# Designing a minibinder against amidophosphoribosyltransferase: what each substitution did at the interface

The residue that gives this site its character is an arginine on a target helix: long, positively charged, and flanked by a histidine, a tyrosine and a lysine. A binder can offer it acidic partners, or pack against the carbon-rich part of its side chain. The target is amidophosphoribosyltransferase from Gammaproteobacteria (possibly just one domain of it), and the binder is a 75-residue helical minibinder. Nothing here was measured at the bench: the structures and the binding effects are all computational predictions.

Target sequence: MTGGYYQTPIKQLLSDFKYRQQMSLARELAHFLARRIYKLIDQEIIAMPQAIQPVPLHWRRQAKRGFNQAQLIANELSQYLNIPVIENIKRLRSTQSQAELDAKQRQHNLDNAFQLRKPITYNSIALVDDVYTTGATMHEISETILQQQTIEIQHWAVARTIISD

Starting binder sequence: QKSSGERRAEAYRKLARYDDPEADRLFAESLAMLRGNPETQAIADELVEAILKAKTKEEARAVVEEYYRRAKRLQ

In silico complex, binder last:
């Protein structure tokens, strides 16, 4: 057995441990966010959205991690709030999407092109992001949706409430 | 009659009104250990209903702690 083969089993074990840690973290962040969402609803500051859309992970990070943390958070959050998870928005891959976009689309969505795969069938949704994604991405996704549909969109991000500001 | 999902959300909303993040964590962990298995789903439903019946923050905390220990034993 070569040294490379031994490294492969160890990498798989570390990857499995890392994934289980990310599931545990996603569960913790989801219940923290759900508790905050319910308090805001009780205070009449926000209304419960009809569905949640996790922010699509950048393709480079998806290939590196093998999972989308925002998706994991949304799945757990769906259980706590009893609202469905939707996948109506996808992130375009830079190499394929850039070549296929016309100049108008490039000008509007130059760095983080998002596409509405199909019409959203709800009148209100929330976008959910993980601990490490910026609010600029949610703003770009919202603009993509609102150019095609008139719906209410909330932005939910655990990282903004946890990172010391 | 409300679905089990609606009852679960109601229980979590009730817990959120208490200022006890540890109870919230234990509730979420207990449900995660109990869901997805037919033998333990009934216990998850019991936990939800016990939270809905609790009259105080202290009762709710005690319920969550008991079911957390029970869920741990069943793993």
């Amino acid at each position: 057995m070569t040294g490379g083969y031994y490294q492969t089993p160890i990498k798989q074990l570390l990857s499995d441990f890392k994934y289980r840690q990310q599931m545990s973290l996603a569960r913790e962040l989801a219940h923290f966010l759900a508790r905050r969402i319910y308090k805001l609803i009780d205070q009449e500051i926000i209304a419960m959205p009809q569905a949640i859309q996790p922010v699509p992970l950048h393709w480079r990070r998806q290939a590196k991690r093998g999972f989308n943390q925002a998706q994991l958070i949304a799945n757990e959050l769906s259980q706590y709030l009893n609202i469905p998870v939707i996948e109506n928005i996808k992130r375009l891959r830079s190499t394929q999407s850039q070549a296929e976009l016309d100049a108008k689309q490039r000008q509007h969505n130059l760095d983080n092109a998002f596409q509405l795969r199909k019409p959203i069938t709800y009148n209100s949704i929330a976008l959910v992001d993980d601990v490490y994604t910026t609010g600029a991405t949610m703003h770009e996704i919202s603009e993509t949706i609102l150019q095609q549909q008139t719906i209410e969109i909330q932005h939910w991000a655990v990282a903004r409430t946890i990172i010391s500001d | 009659q409300k679905s089990s999902g609606e009852r679960r959300a109601e229980a979590y909303r009730k817990l959120a009104r208490y200022d006890d993040p540890e109870a919230d964590r234990l509730f979420a962990e207990s449900l995660a250990m109990l869901r997805g298995n037919p033998e333990t789903q009934a216990i998850a439903d019991e936990l939800v209903e016990a939270i809905l019946k609790a009259k105080t923050k202290e009762e709710a905390r005690a319920v969550v702690e008991e079911y957390y220990r029970r869920a741990k034993r069943l793993q």

That arginine is the target's Arg35. His31, Ala34, Tyr38 and Asp42 lie along the same helix, while Gln79, Tyr80, Leu81 and Asn82 form a second patch. In the starting model, the binder's helix 1 meets both areas and its helix 2 sits over His31 and Arg35. Each round below was built on the running best at that point.

## Round 1: Tyr12Phe

Tyr12, on the binder's helix 1, packed against the target's Tyr80. The substitution removes its hydroxyl and keeps the ring.

One would expect the Tyr12Phe variant, compared with the starting design, to bind the target much more tightly, so it became the running best. In the model, Phe12 packed on the target's His31, Ala34, Arg35, Tyr38 and Tyr80. Two neighboring contacts disappeared: Arg8's packing on Gln79 and a backbone hydrogen bond from Ala9 to Tyr38. A likely reason for the gain is that a purely hydrophobic ring suits this largely aromatic pocket better than one carrying a polar group.

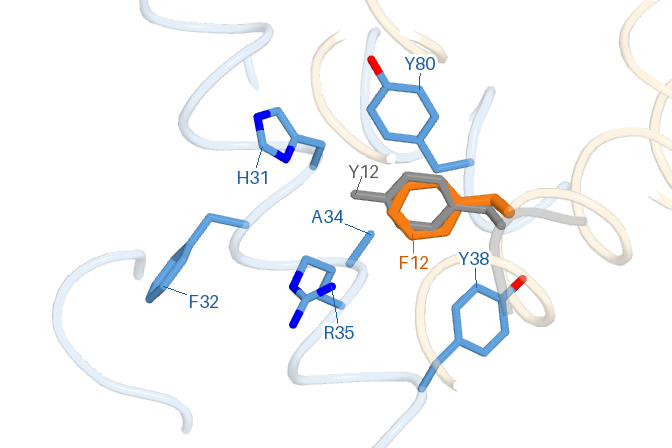
Close-up of Tyr12Phe, with the old side chain in gray, the new one in orange and target residues including His31, Arg35, Tyr38 and Tyr80 in blue. Each close-up shows one of several predicted models, with close polar atoms joined by dashes; the text follows the consensus of the predictions, so the two can differ.

## Round 2: Ala9Ser

Ala9 sits one helical turn before Phe12 and packed on the target's Leu81. Serine is nearly as small, but polar.

With Ala9Ser in place, the binder appears to underperform the running best by a wide margin, and the substitution was dropped. The model didn't settle on a reliable placement, so there are no new contacts to interpret. The added hydroxyl may be poorly suited to a spot beside a leucine.

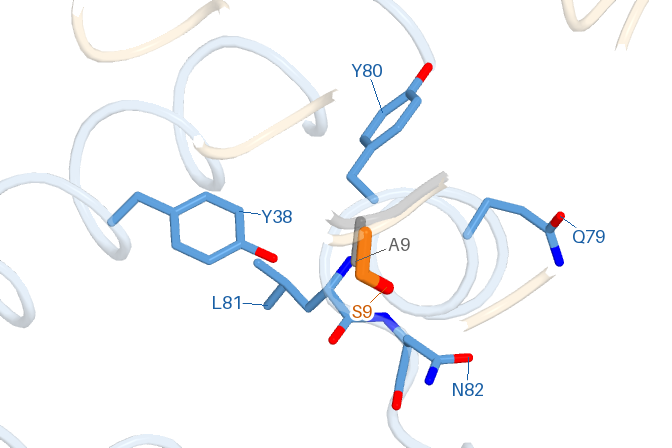
Close-up of Ala9Ser, laid onto the earlier design's pose, with the target's Tyr38, Gln79, Tyr80, Leu81 and Asn82.

## Round 3: Ile51Val

Ile51 is on helix 3 of the binder and had no lasting contact with the target. Valine is the same kind of side chain, one carbon shorter.

With Ile51Val, the overall complex seems more loosely bound, so the running best stayed as it was. Val51 didn't reach the target either. Elsewhere, Pro21 gained packing on the target's Arg35 while Ala9 lost Leu81. With no direct contact involved, the effect may come from slightly poorer packing within the binder itself.

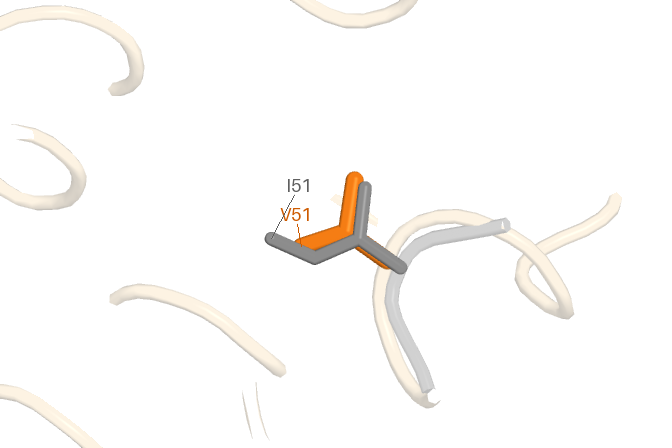
Close-up of Ile51Val, where no target residue is close enough to be drawn.

## Round 4: Pro21Glu

Pro21, at the start of helix 2, made only marginal contact with the target's His31 and Arg35. Glutamate would put a negative charge near that arginine.

Predicted binding with Pro21Glu worsens, and proline was kept. Glu21 grazed the same two residues without forming a salt bridge, so the contacts don't explain the loss. Losing proline's rigidity at the start of the helix is one possibility.

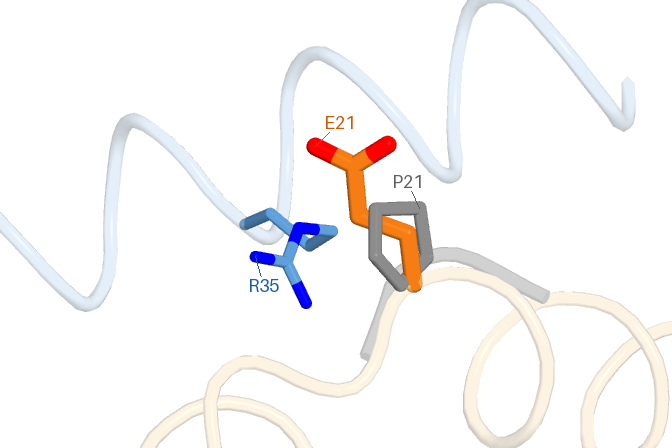
Close-up of Pro21Glu near the target's Arg35.

## Round 5: Arg13Pro

Arg13, on helix 1, packed on the target's Tyr38 and formed a salt bridge with Asp42.

The Arg13Pro variant should bind the target far less tightly than the running best, and it was not kept. No dependable pose came out of the modelling. Proline disrupts helices when placed inside them, and here it would also remove the charge facing Asp42.

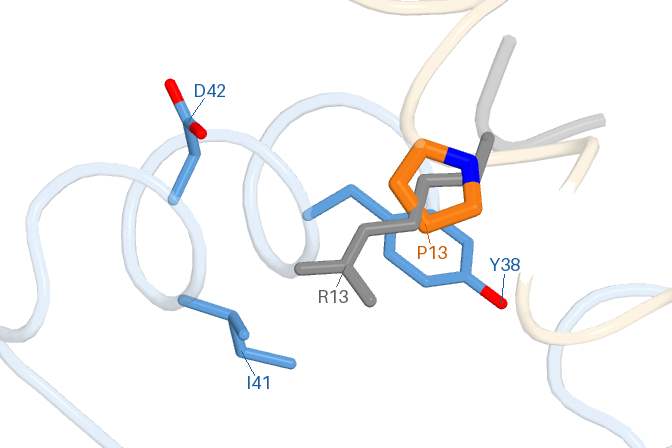
Close-up of Arg13Pro, with the target's Tyr38, Ile41 and Asp42.

## Round 6: Glu6Gln + Arg13His + Ala16Val

All three positions are on helix 1. Glu6 only skimmed the target's Asn82, Arg13 held Tyr38 and Asp42 as before, and Ala16 packed on Arg35.

One would expect the Glu6Gln + Arg13His + Ala16Val variant, compared with the running best, to bind the target more tightly. It became the new running best, with Phe12 still in place. His13 packed on the target's Tyr38 and Asp42 and hydrogen-bonded to Asp42, while Val16 covered Arg35 and also reached Lys39. Gln6 still only skimmed Asn82. Arg17 added packing on Asp42, and Ala32 lost its contact with the target's Arg27. Valine's extra bulk may have helped, but the three changes came together and can't be credited separately.

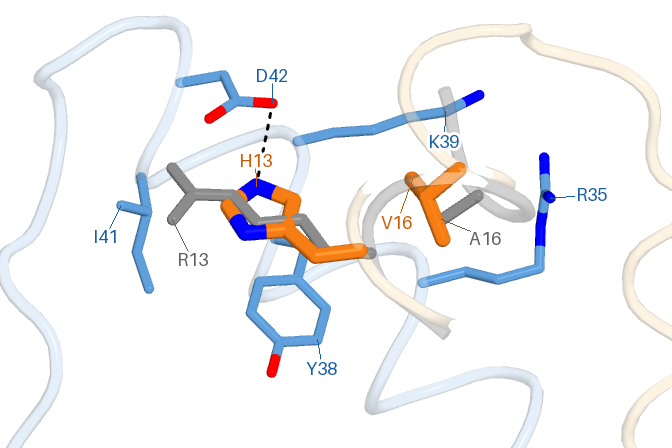
Close-up of Arg13His and Ala16Val, with the target's Arg35, Tyr38, Lys39, Ile41 and Asp42.

## Round 7: Ala9Ile + Phe12Leu + Asp20Glu

Ala9 packed on the target's Leu81, Phe12 filled the pocket from His31 to Tyr80, and Asp20, in the loop before helix 2, lay at the edge of Arg35.

With Ala9Ile + Phe12Leu + Asp20Glu in place, the binder appears to underperform the running best badly, and none of the three was kept. There was no trustworthy pose, so no contacts can be compared. Extra bulk at 9 and a lost aromatic ring at 12 are both plausible causes, but this round can't separate them.

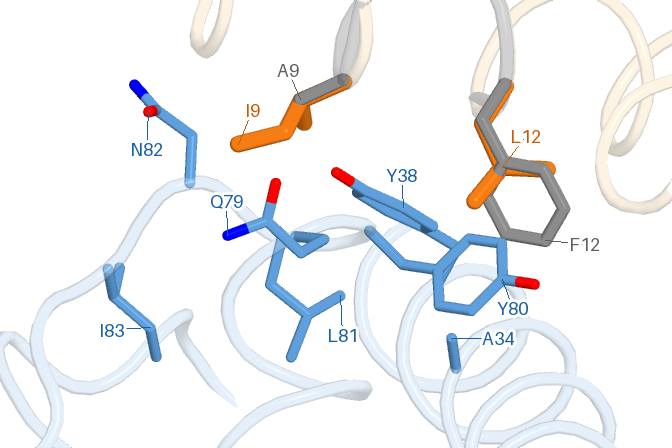
Close-up of Phe12Leu and Ala9Ile, laid onto the earlier design's pose, with target residues including Tyr38, Tyr80, Leu81 and Asn82.

## Round 8: Ala9His

Position 9 was tested alone again, with Ala9 still packing on the target's Leu81.

With Ala9His, the overall complex seems far more loosely bound, and alanine stayed. His9 did find partners, with a hydrogen bond to the target's Tyr38 and packing on Asn82, but contact with Leu81 was gone. The larger ring probably doesn't fit where a methyl group did, and the new hydrogen bond didn't make up for it.

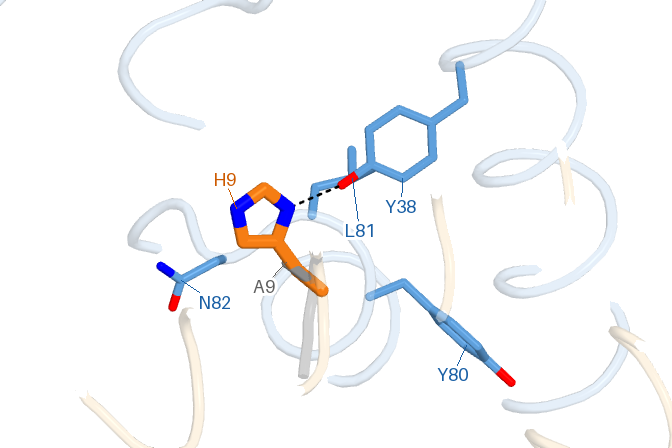
Close-up of Ala9His, with the target's Tyr38, Tyr80, Leu81 and Asn82.

## Round 9: Arg17His

Arg17, on helix 1, packed on the target's Asp42 and formed a salt bridge with it.

Predicted binding with Arg17His worsens, so arginine was retained. His17 hardly reached Asp42. Histidine is shorter and mostly uncharged at neutral pH, which fits the loss of the salt bridge.

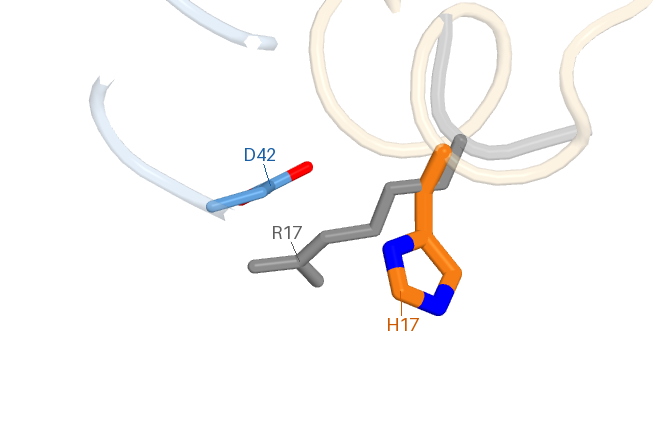
Close-up of Arg17His beside the target's Asp42.

## Round 10: Ala9Val

Ala9 still packed on the target's Leu81. Valine adds only two carbons and stays hydrophobic.

The Ala9Val variant should bind the target much less tightly than the running best, and it was rejected. Val9 packed on Asn82 instead of Leu81. Arg8 lost its hydrogen bond to the Gln79 side chain and Phe12 lost Arg35, though Asp24 gained packing on His31. Even modest bulk here seems to disturb the neighboring contacts.

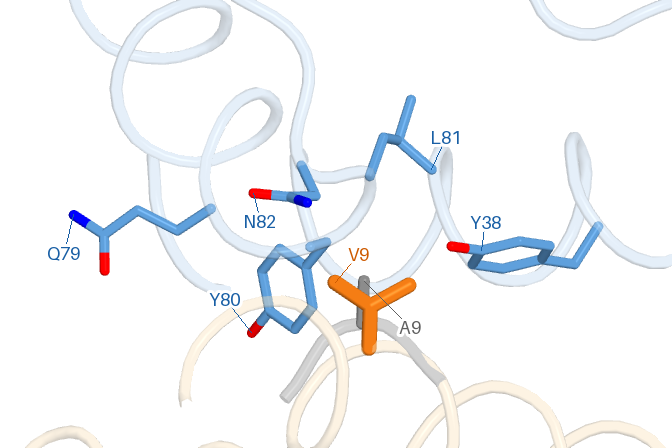
Close-up of Ala9Val, with the target's Tyr38, Gln79, Tyr80, Leu81 and Asn82.

## Round 11: Phe12Leu + Asp19His + Ala28Met

Phe12 packed on five target residues, Asp19 (in the loop before helix 2) formed salt bridges with Arg35 and Lys39, and Ala28 (on helix 2) packed on His31 and Tyr80.

One would expect the Phe12Leu + Asp19His + Ala28Met variant, compared with the running best, to bind the target far more weakly. The running best was unchanged. Leu12 kept only the target's Tyr38 and Tyr80, His19 merely brushed Lys39, and Met28 touched the same residues as alanine. Farther off, Arg8's hydrogen bond to the Gln79 backbone and the binder Arg35's salt bridge with the target's Glu76 were lost, while Ala9 regained its backbone hydrogen bond to Tyr38. The lost ring and the lost acid both look costly, but their shares are unknown.

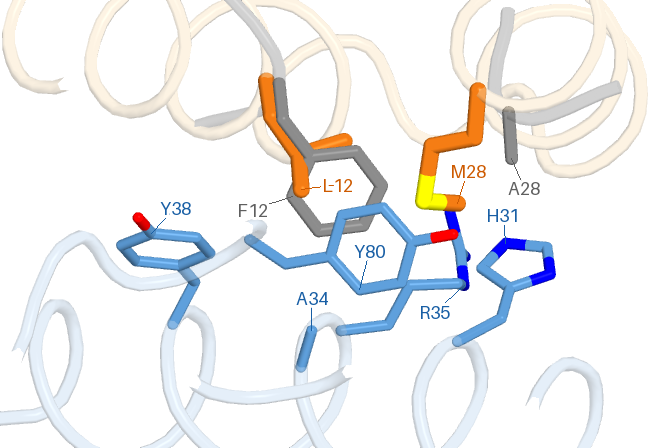
Close-up of Phe12Leu and Ala28Met, with the target's His31, Ala34, Arg35, Tyr38 and Tyr80.

## Round 12: Arg25Leu

Arg25, on helix 2, only grazed the target's His31.

With Arg25Leu in place, the binder appears to match the running best, so the substitution was not carried forward. Leu25 packed on His31 and made a backbone hydrogen bond to it. Asp24 also gained His31, and Ala32 regained the target's Arg27. The extra contacts brought no clear predicted benefit, and the model doesn't show why.

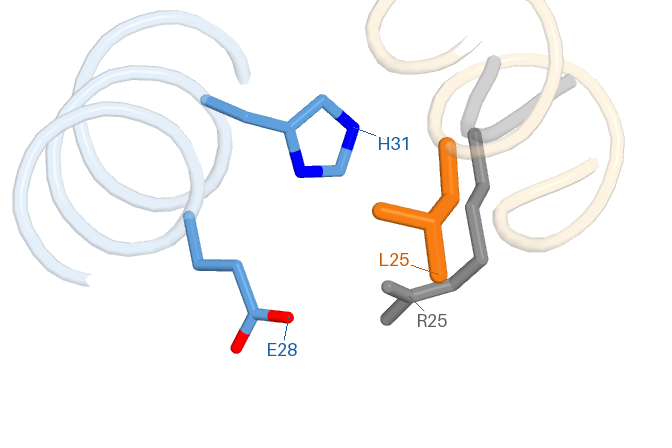
Close-up of Arg25Leu, with the target's Glu28 and His31.

## Round 13: Asp19Glu + Asp24Glu + Ala28Glu

Asp19 bridged the target's Arg35 and Lys39, Asp24 (on helix 2) formed a salt bridge with Arg35, and Ala28 packed on His31 and Tyr80.

With Asp19Glu + Asp24Glu + Ala28Glu, the overall complex seems more loosely bound, and all three were set aside. Glu19 barely met Arg35 and Lys39. Glu24 kept its salt bridge, packed on Arg35 and added a hydrogen bond to His31. Glu28 gained a salt bridge with the target's Arg27 but gave up His31. Arg8's hydrogen bond to the Gln79 backbone and the binder Arg35's link to Glu76 also went. Gains and losses are mixed, so the round alone can't say which substitution hurt.

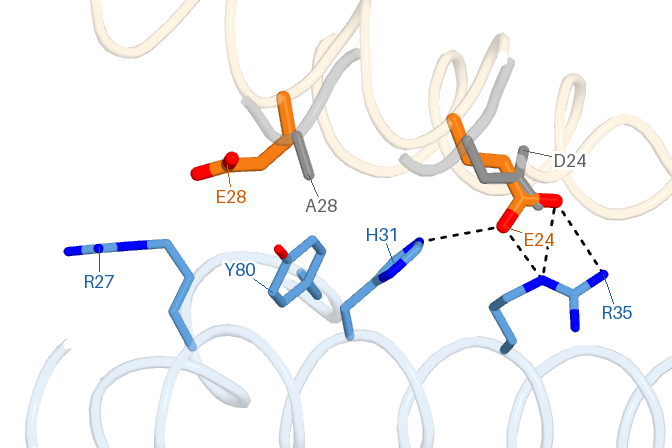
Close-up of Ala28Glu and Asp24Glu, with the target's Arg27, His31, Arg35 and Tyr80.

## Round 14: Asp24Glu

This round took one of those three substitutions alone. Asp24 had its salt bridge with the target's Arg35.

Predicted binding with Asp24Glu improves, and the variant became the running best. Glu24 kept the salt bridge, packed on both Arg35 and His31, and hydrogen-bonded to His31, while Phe12 lost its contact with Arg35. Glutamate has the same charge on a longer side chain, which probably lets it engage both residues.

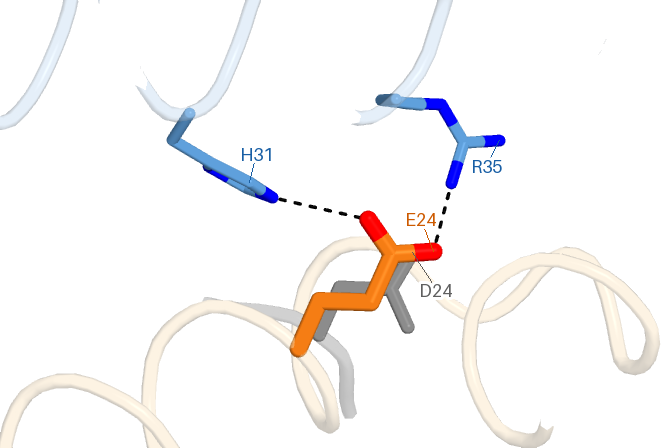
Close-up of Asp24Glu, with the target's His31 and Arg35.

## Round 15: Glu24Gln

Glu24 now held both the target's His31 and Arg35. Glutamine is almost the same shape, without the charge.

The Glu24Gln variant should bind the target far less tightly than the running best, and glutamate stayed. Gln24 only packed on Arg35. Asp19 lost its salt bridge with that arginine and Pro21 its packing there, though Phe12 touched it again. The missing negative charge is the natural explanation.

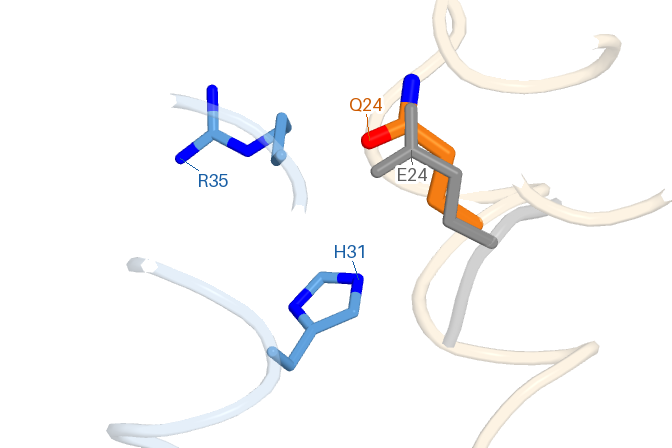
Close-up of Glu24Gln, with the target's His31 and Arg35.

## Round 16: Arg8Ser

Arg8, near the start of helix 1, packed on the target's Gln79 and hydrogen-bonded to both its side chain and its backbone.

One would expect the Arg8Ser variant, compared with the running best, to bind the target about as tightly, so arginine was left in place. Ser8 made no lasting contact at all. Arg8's contacts may therefore add little, perhaps because they lie at the polar edge of the site.

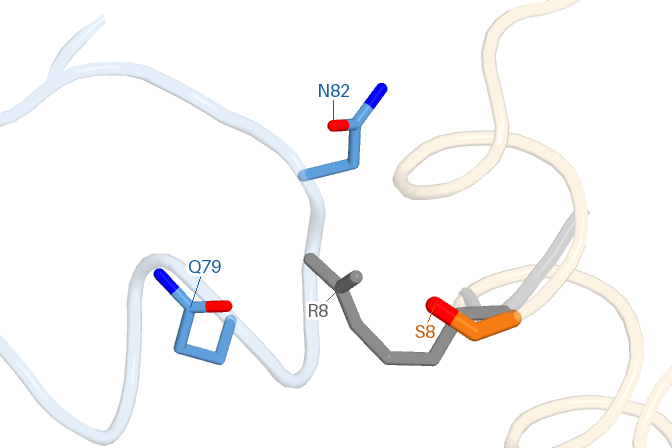
Close-up of Arg8Ser, with the target's Gln79 and Asn82.

## Round 17: Asp19Glu

Another part of the earlier triple was tested alone. Asp19 formed salt bridges with the target's Arg35 and Lys39.

With Asp19Glu in place, the binder appears to underperform the running best, and aspartate was kept. Glu19 only just touched Arg35. The charge is unchanged, so the longer side chain is the likely problem at this loop position.

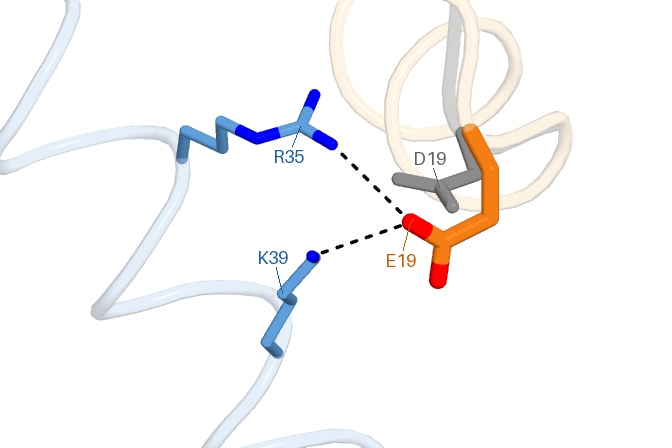
Close-up of Asp19Glu, with the target's Arg35 and Lys39.

## The overall best design

The best design was the one from round 14, carrying Glu6Gln, Tyr12Phe, Arg13His, Ala16Val and Asp24Glu. It is predicted to bind far more tightly than the starting binder.

Final binder sequence: QKSSGQRRAEAFHKLVRYDDPEAERLFAESLAMLRGNPETQAIADELVEAILKAKTKEEARAVVEEYYRRAKRLQ

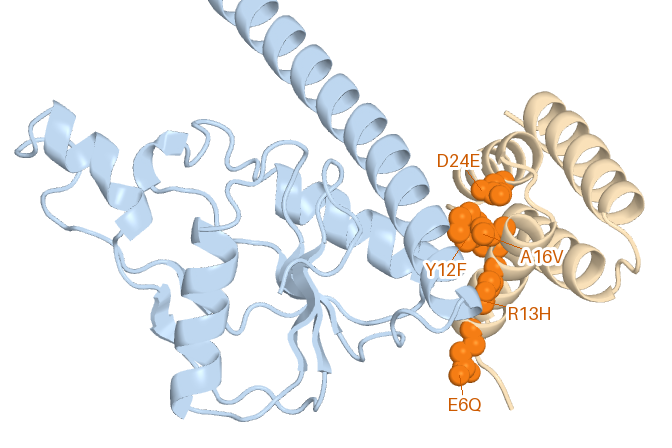
The whole final complex, with the target in pale blue, the binder in pale orange and the side chains that differ from the start as orange spheres.

## What this target wants from a binder

The predictions favor a hydrophobic aromatic at position 12, set among the target's His31, Ala34, Tyr38 and Tyr80. Phenylalanine was clearly preferred to tyrosine; leucine appeared only in poor combinations, so the case against it is less certain. Position 9, beside Leu81, favors alanine: serine, valine and histidine each looked much worse alone, which suggests a tight, nonpolar spot.

Around the target's Arg35, the predictions favor negative charge with the right reach. That means glutamate at 24, where aspartate was weaker and neutral glutamine much weaker, but aspartate at 19, where glutamate was worse. Acid isn't welcome everywhere nearby, since glutamate at 21 also looked worse than proline.

Asp42 favors arginine at 17. Histidine at 13 and valine at 16 belong to a successful combination, so their separate value is unproven, but proline at 13 is best avoided. Positions 8 and 25 look tolerant of the single changes tried, which leaves them open for other design needs. Finally, Ile51 is worth keeping even though it never touches the target.